The starting design is a 71-residue minibinder modelled against an FMN-binding domain-containing protein from Mobiluncus mulieris, or possibly one domain of it.

Target sequence: MSHEKPKPTRKAAALGALTLAVSSTMLTGCSQSLDASVCKDGTYEGQSQPAPDGQHALIKFTVKGQKVTTAKFTVIDEHGRPHDGEYGKTTTGHTDGKFYQRAQRAVGAEPQYAQKFVETSDADKVEVIAGASISHGLFQSAVEDALGKCG

Starting binder: DPFALENIDPDDLWLLQRDFINRGRLNKARRVLDHFLAHVGGREDDDYQEMARTLERAEAAQAAAGEAPLD

Predicted structure:
């Protein structure tokens, strides 16, 4: 009984409506700079707003000579624990194969946001990594909070 | 809003839904599943089926315990 049915194609995000007349939506999306290169030399810390599931994140970075020179990004799960090898296990400690691997893919991607922040000094230039889009939102939110202290 | 469901990668929707289930937030987990069905994959999608099965088990366990869903 191992018939594999053709998987339905996932719905494309085909709602790329070309709205030339209502630019206000695009202008709203450009209201916040996440460019840390404008900060004075120093160490900055920020905390994200929580994700809907109760996760949040912390960023700590240094600026020297108009560049982010070090950065550490930490995602804290809905139970108050840093993301590590336990994230994605069942409540009985089992790994649920595919689900656990997807959770661990997100955990492994999260340090790359810090690395790309060092490379760019601008969180708006750090692209979403597939399977870690919630963490990307937390990353940008944490940087935004830290930049409120820049000055 | 980076946390609006339409902005969350499909693989992250599964992680989000499981986190709601683990916290007993089954109404919110249902909303994530409904969003996935409407906008990401259909009923034959393997991820949809796993998300639905996990949620149905949690709902059945909650009903057997006589608990109201958290929301």
């Amino acid at each position: 009984m191992s018939h594999e049915k053709p998987k339905p194609t996932r719905k494309a995000a085909a709602l790329g409506a070309l709205t030339l007349a209502v630019s206000s939506t695009m202008l709203t999306g450009c209201s916040q700079s996440l460019d840390a290169s404008v900060c004075k030399d120093g160490t900055y810390e920020g905390q994200s707003q929580p994700a809907p599931d109760g996760q949040h994140a912390l960023i700590k970075f240094t600026v020297k000579g108009q560049k982010v020179t070090t950065a550490k990004f930490t995602v804290i799960d809905e139970h108050g624990r840093p993301h590590d090898g336990e994230y994605g296990k069942t409540t009985t400690g089992h790994t649920d194969g595919k689900f656990y691997q997807r959770a661990q893919r997100a955990v492994g991607a999260e340090p790359q946001y810090a690395q790309k922040f060092v490379e760019t000094s601008d969180a708006d230039k750090v692209e979403v990594i597939a399977g870690a889009s919630i963490s990307h939102g937390l990353f940008q939110s944490a940087v935004e909070d830290a930049l409120g202290k820049c000055g | 809003d980076p946390f609006a469901l339409e902005n969350i990668d499909p693989d992250d929707l599964w992680l989000l839904q499981r986190d709601f289930i683990n916290r007993g937030r089954l109404n919110k987990a249902r909303r994530v599943l409904d969003h996935f069905l409407a906008h990401v994959g259909g009923r034959e999608d393997d991820d949809y089926q796993e998300m639905a099965r996990t949620l149905e088990r949690a709902e059945a366990a909650q009903a057997a315990a006589g608990e109201a869903p958290l929301d």

The binder's opening loop rests on the target around P52 and I134. Its first helix spans an acidic patch, formed by target D53 and E78, and a target helix carrying K98, F99, R102 and R105. Farther along, the binder's second and third helices and the loop between them meet target R10 and K11. All structures and binding effects described here are computed, and none is measured. Each round makes one substitution in the parent, the best design so far.

What does D to L at position 47, in the third helix, do?

Predicted binding is greatly reduced, and the starting design remains the parent. The aspartate forms salt bridges with target R10, K98 and R102, which an uncharged leucine cannot make. Losing them is a plausible cause, but the variant cannot be placed reliably on the target, so its contacts are unknown.

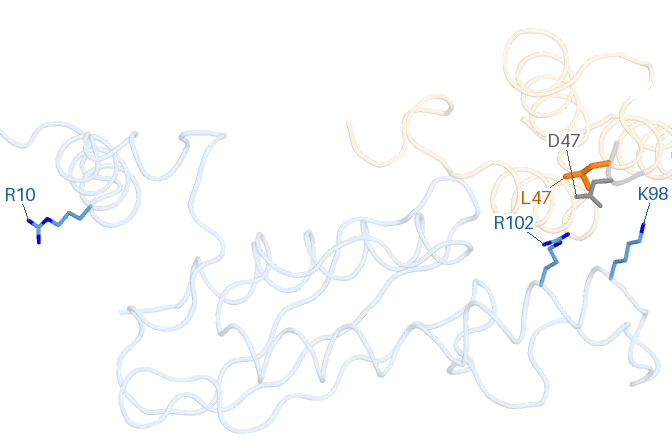
D to L at position 47, with the old side chain in gray, the new one in orange, and target R10, K98 and R102 in blue. In every panel, a dashed line is a polar contact in that particular model; the discussion ignores those that don't recur across predictions.

How does D to N at position 19, in the first helix, fare?

It is predicted to stabilize the complex, and this variant becomes the parent. The aspartate hydrogen bonds to target Y87 but holds its negative charge close to target D53 and E78. Asparagine, similar in size but neutral, rests against D53 and hydrogen bonds to it. The gain probably comes from replacing charge repulsion with a compatible polar pairing.

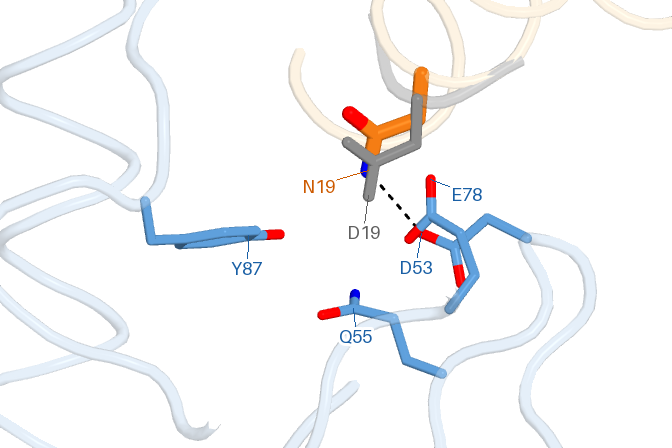
D to N at position 19, with target D53, Q55, E78 and Y87.

What follows from D to L at position 9, in the opening loop?

The variant is inferior by the score and is set aside. The binder's backbone hydrogen bond to target S133 survives, and leucine adds packing there, but the aspartate's bond to the backbone of target G131 is gone. That bond seems worth more than the added packing, even with a new salt bridge between binder D46 and target K7.

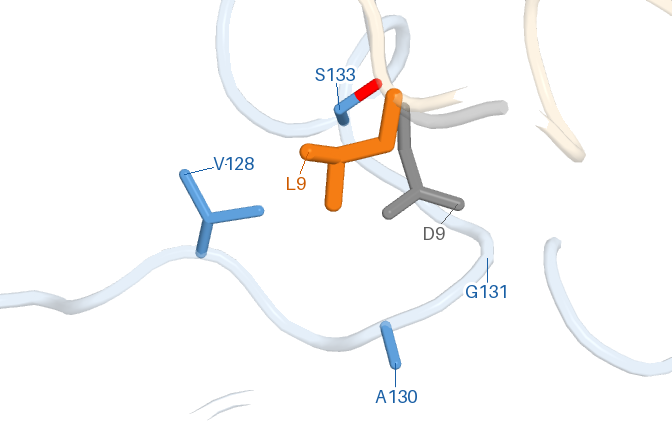
D to L at position 9, beside target V128, A130, G131 and S133.

What about D to L at position 47 in the parent that carries N19?

Again predicted binding is greatly reduced, so D47 stays. Salt bridges to target R10 and R102 give way to a glancing contact with R102, and new packing of binder L16 on target I134 does not compensate. This basic patch appears to need an acidic partner.

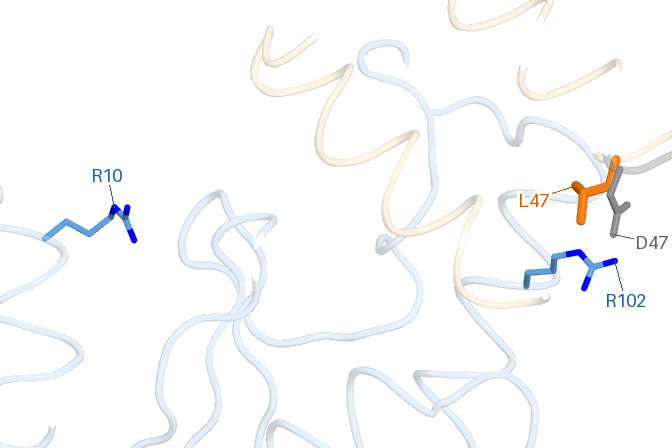
D to L at position 47, with target R10 and R102.

How does the design respond to H to N at position 39, in the second helix?

Predicted binding is essentially unchanged, and the parent is kept. Histidine and asparagine each only graze target K11, so there is apparently little to gain or lose in the exchange.

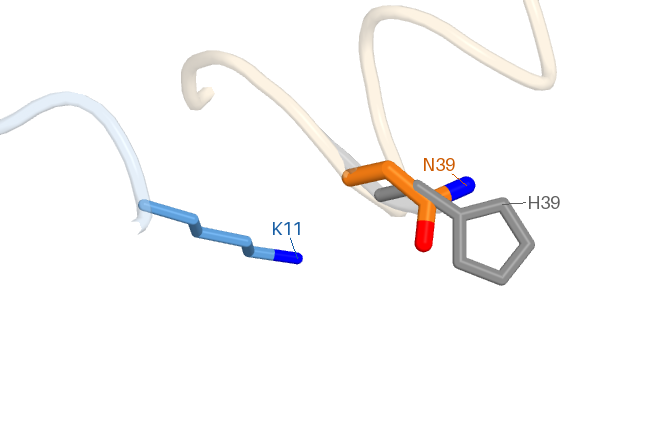
H to N at position 39, near target K11.

What comes of R to P at position 23, in the first helix?

The two designs are about level by the score, and the arginine stays. It lies against target E78, whereas proline has no lasting contact. Meanwhile binder R25 gains a hydrogen bond to the backbone of target P52, which may offset both that loss and any strain from putting proline in a helix.

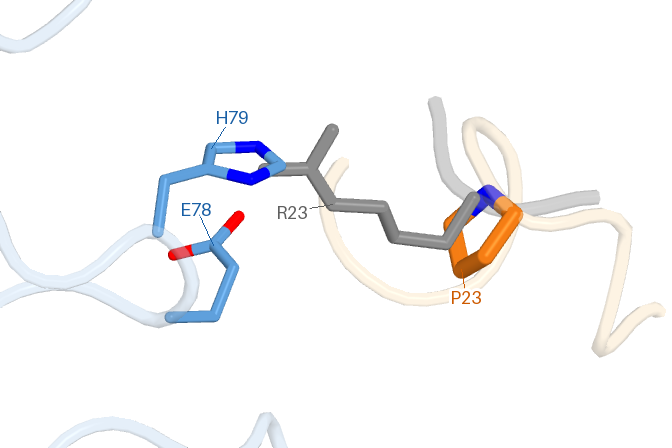
R to P at position 23, with target E78 and H79.

And E to D at position 44, in the loop after the second helix?

It has little effect on predicted binding and is not kept. The glutamate only brushes target P8, and the shorter aspartate makes no consistent contact. A salt bridge appears between binder D46 and target K5 without evident benefit.

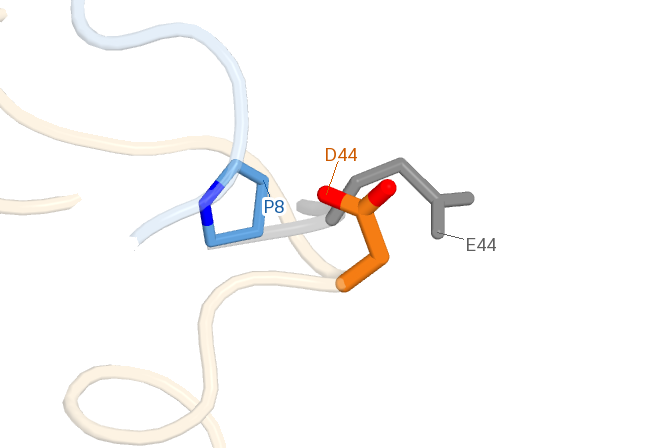
E to D at position 44, near target P8.

What does R to Q at position 23 do?

Predicted binding is greatly improved, and Q23 joins N19 in the parent. Where arginine lies against target E78, glutamine hydrogen bonds to the backbone of target D53. Binder P2 also settles on target G137, and binder R25 bonds to the backbone of target P52. Since the proline variant gains that R25 bond with no net benefit, glutamine's own bond, made by a residue comfortable in a helix, is the likelier explanation, perhaps helped by P2.

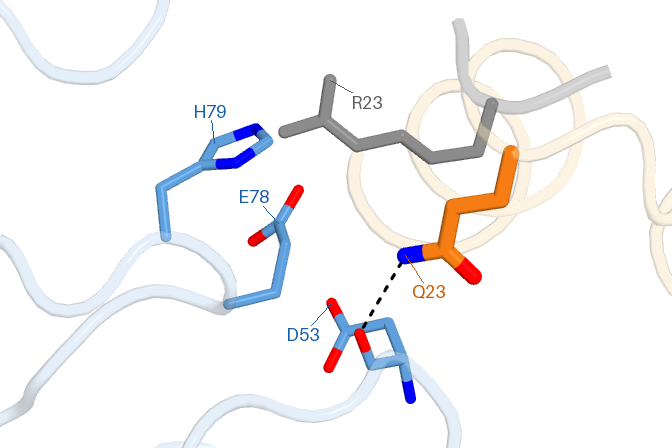
R to Q at position 23, with target D53, E78 and H79.

How does L to F at position 16, in the first helix, compare with the parent?

It is predicted to destabilize the complex and is dropped. Leucine touches target D53, while the larger ring also reaches target P52 and I134. However, binder P2 leaves target G137, and binder D12 loses its hydrogen bond to the backbone of target A132. The extra bulk may make local contacts at the expense of the surrounding fit.

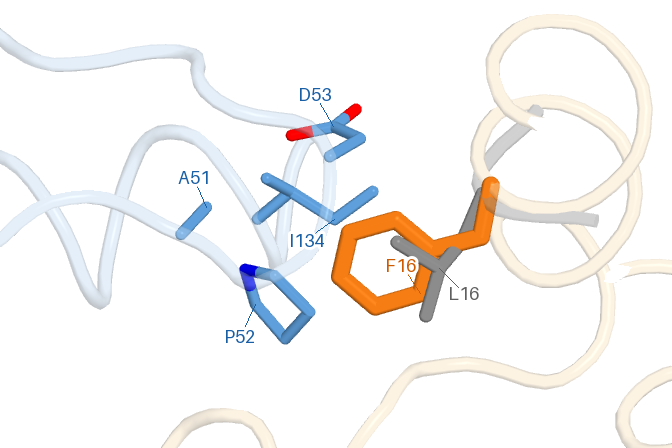
L to F at position 16, among target A51, P52, D53 and I134.

What happens with L to I at position 15, one residue earlier?

Predicted binding is about the same, and leucine is retained. Both isomers sit against target F99 and A103, suggesting that this hydrophobic spot accepts either shape. Elsewhere, binder N19 gains a hydrogen bond to target Y87, while binder D47 loses its salt bridge to target K98.

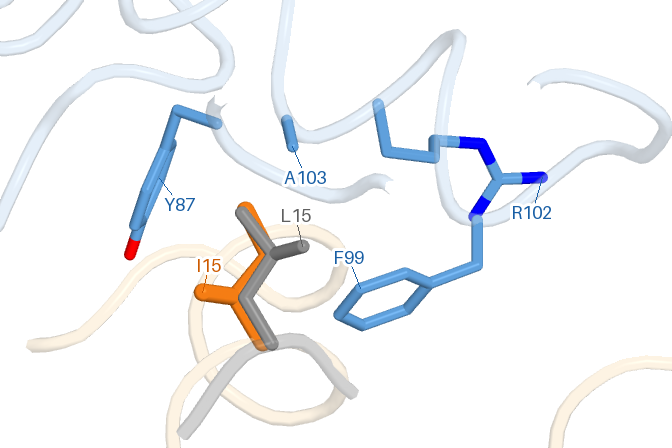
L to I at position 15, with target Y87, F99, R102 and A103.

What is the effect of D to E at position 11, early in the first helix?

The variant roughly ties with the parent by the score and is not adopted. Glutamate keeps the salt bridge to target R105 and still lies against target R102, though it no longer forms a salt bridge there. Binder D9 adds packing on target S133. Either acid seems to serve beside these arginines.

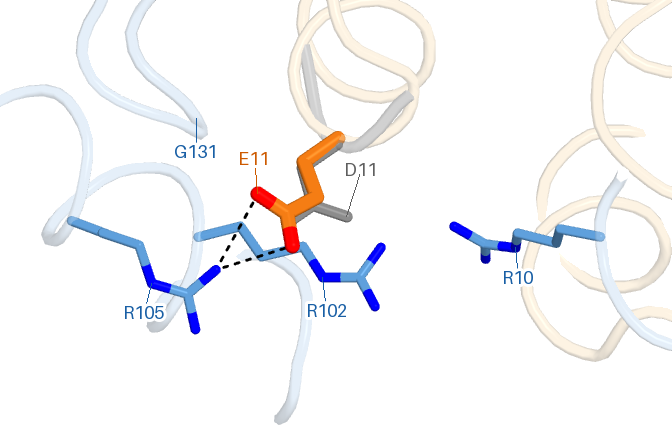
D to E at position 11, with target R10, R102, R105 and G131.

How does E to I at position 6, in the opening loop, turn out?

It is far inferior by the score, so E6 stays. The residue's own contacts do not explain this: glutamate only skims target A14 and L15, and isoleucine has no stable partner. The loop may shift, since binder P2 loses target G137 and binder F3 loses target A51 and P52. New contacts from binder D11, N19 and Q23 do not make up the difference.

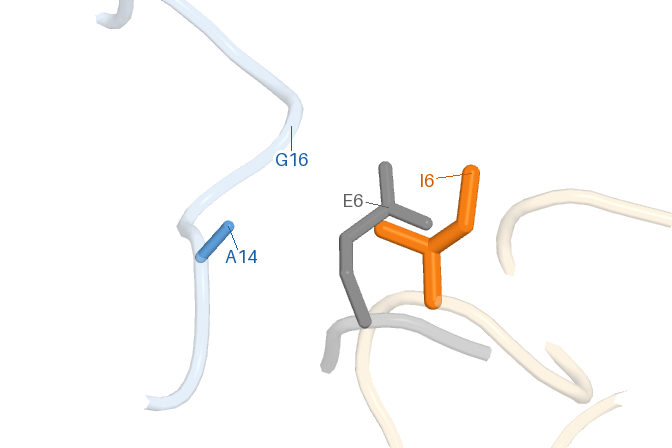
E to I at position 6, near target A14 and G16.

What about W to F at position 14, in the first helix?

Predicted binding is improved, and F14 is carried forward with N19 and Q23. The smaller ring keeps tryptophan's packing on target K98 and F99 but gives up target R102. Binder E50 gains a salt bridge to target K98, binder N19 bonds to target Y87, and binder D9 rests on target S133, while binder D12 loses its packing on target G131. A more compact aromatic may let the neighboring polar groups settle more favorably.

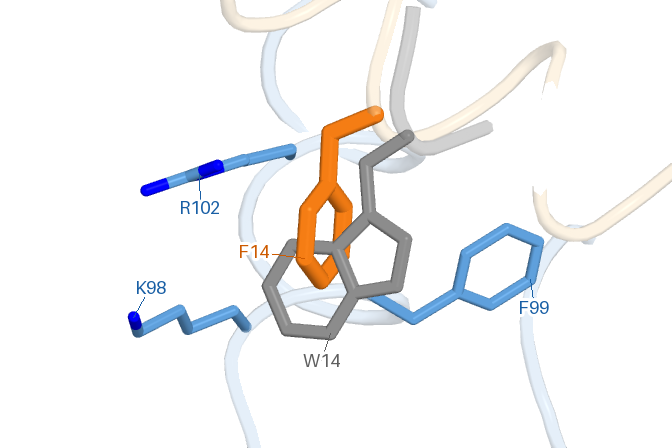
W to F at position 14, against target K98, F99 and R102.

What results from L to K at position 16?

It is predicted to destabilize the complex strongly, and leucine stays. Lysine might be expected to pair with target D53, which leucine touches, but it lies against target P52 and forms no salt bridge. Binder D9 trades packing for a hydrogen bond at target S133, and binder D12 gains one to the backbone of target I134. The cost of an unpaired charge within the interface probably outweighs these.

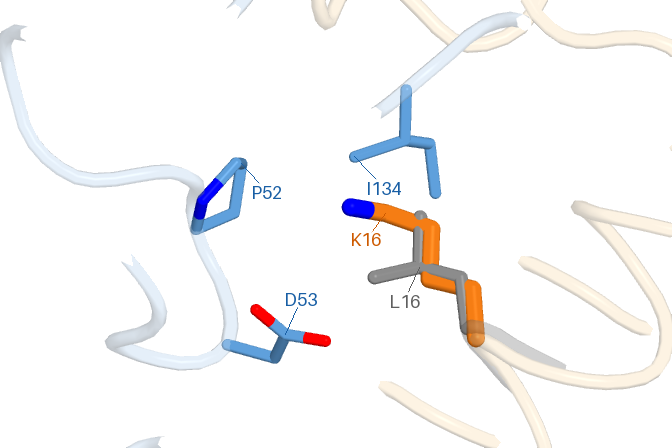
L to K at position 16, with target P52, D53 and I134.

How does L to A at position 37, in the second helix, fare?

Predicted binding is effectively unchanged, and the parent stands. The backbone hydrogen bond from this position to target K11 disappears, and alanine has no regular contact, so that bond seems to contribute little.

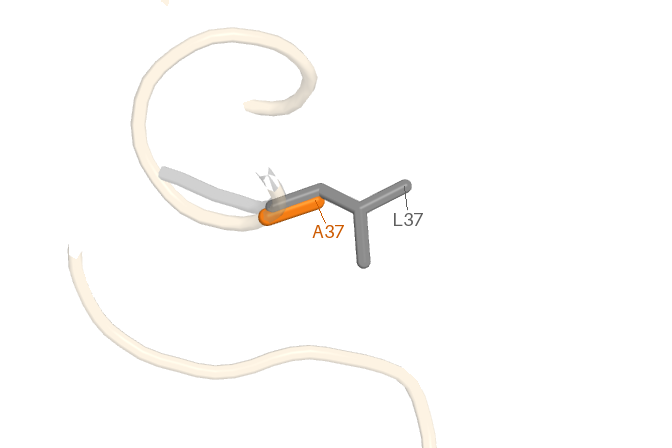
L to A at position 37, with no target residue close enough to be drawn.

And G to A at position 41, in the loop just beyond?

The substitution is about neutral by the score and is not kept. Both residues make only faint contact with target R10. Binder V40 stops packing against that arginine, at no apparent cost.

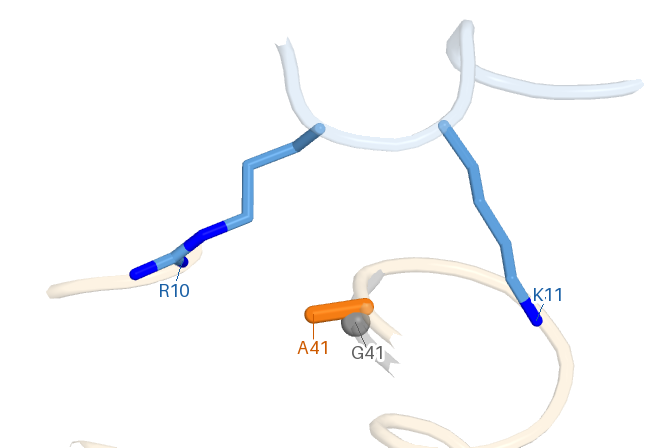
G to A at position 41, near target R10 and K11.

What does V to R at position 40, at the end of the second helix, do?

Predicted binding hardly moves, and valine is retained. Valine rests on target R10 and shares a backbone hydrogen bond with target K11, while arginine keeps neither contact. The bonds from binder L37 and A38 to K11 also vanish, as does the salt bridge from binder D45 to R10. This edge of the interface appears to matter less than its contacts suggest.

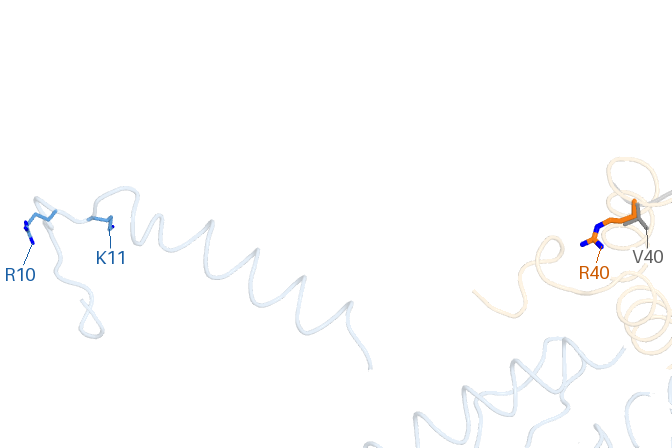
V to R at position 40, with target R10 and K11.

What comes of F to I at position 20, in the first helix?

The predicted stability of the complex is much the same, so F20 stays. The ring covers target P52 and D53, and isoleucine reaches only D53. Binder L16 picks up the contact with P52, which may compensate.

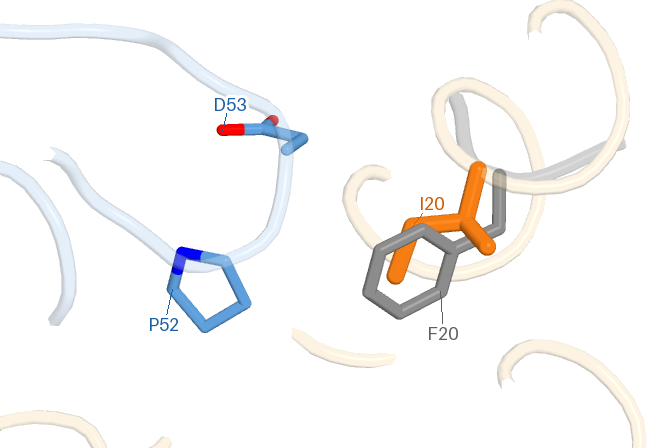
F to I at position 20, beside target P52 and D53.

How does the design respond to F to Y at position 36, in the second helix?

Predicted binding is about unchanged, and the parent is kept. Phenylalanine's slight contact with target R10 is lost, along with the bonds from binder L37 and A38 to target K11 and the salt bridge from binder D45 to R10. As in the round at position 40, these contacts look dispensable.

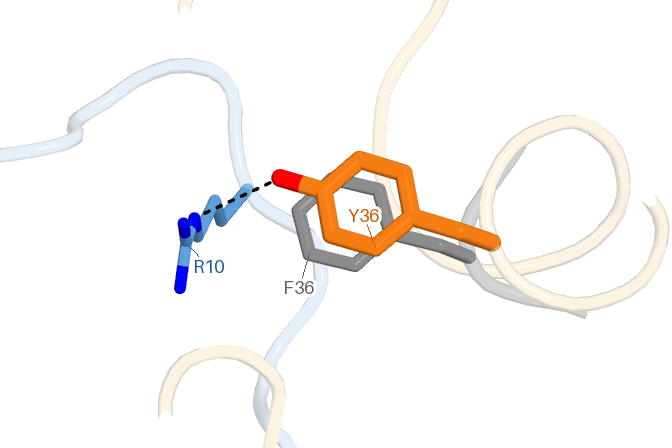
F to Y at position 36, near target R10.

Which design is best overall?

It combines D to N at position 19, R to Q at position 23 and W to F at position 14. It is far superior to the starting design by the score, and its interface is predicted with confidence.

Final binder: DPFALENIDPDDLFLLQRNFINQGRLNKARRVLDHFLAHVGGREDDDYQEMARTLERAEAAQAAAGEAPLD

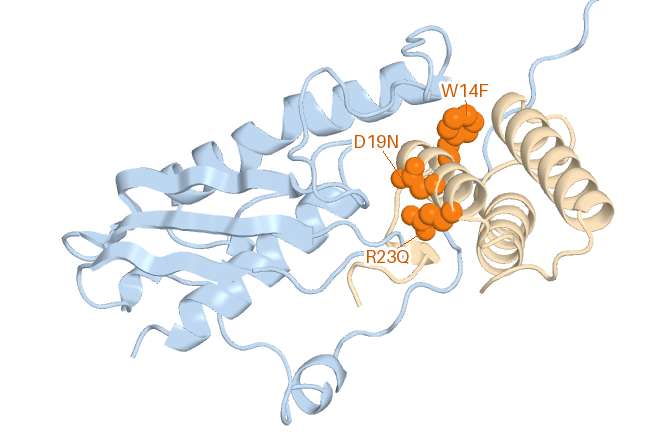
The whole final complex, with the target in pale blue, the binder in pale orange and the side chains that differ from the start as orange spheres.

What does this target want from a binder?

The predictions favor an interface carried by the binder's opening loop, first helix and position 47. Facing the target's basic residues, they favor acids: aspartate at 47 for R10, K98 and R102, and either acid at 11 for R105. Near target D53 they favor neutral hydrogen-bonding amides, asparagine at 19 and glutamine at 23. Aspartate at 9 suits the target backbone at G131, and binder D12 bonds alongside it, though no round tests that residue.

Around target F99, the predictions prefer phenylalanine to tryptophan at 14 and accept leucine or isoleucine at 15. By target P52 and D53, they favor leucine at 16 and allow phenylalanine or isoleucine at 20. They argue against leucine at 9 or 47, aspartate at 19, and phenylalanine or lysine at 16. They also argue against isoleucine in place of binder E6, although that residue scarcely meets the target. The substitutions tried from positions 36 to 44 make little predicted difference.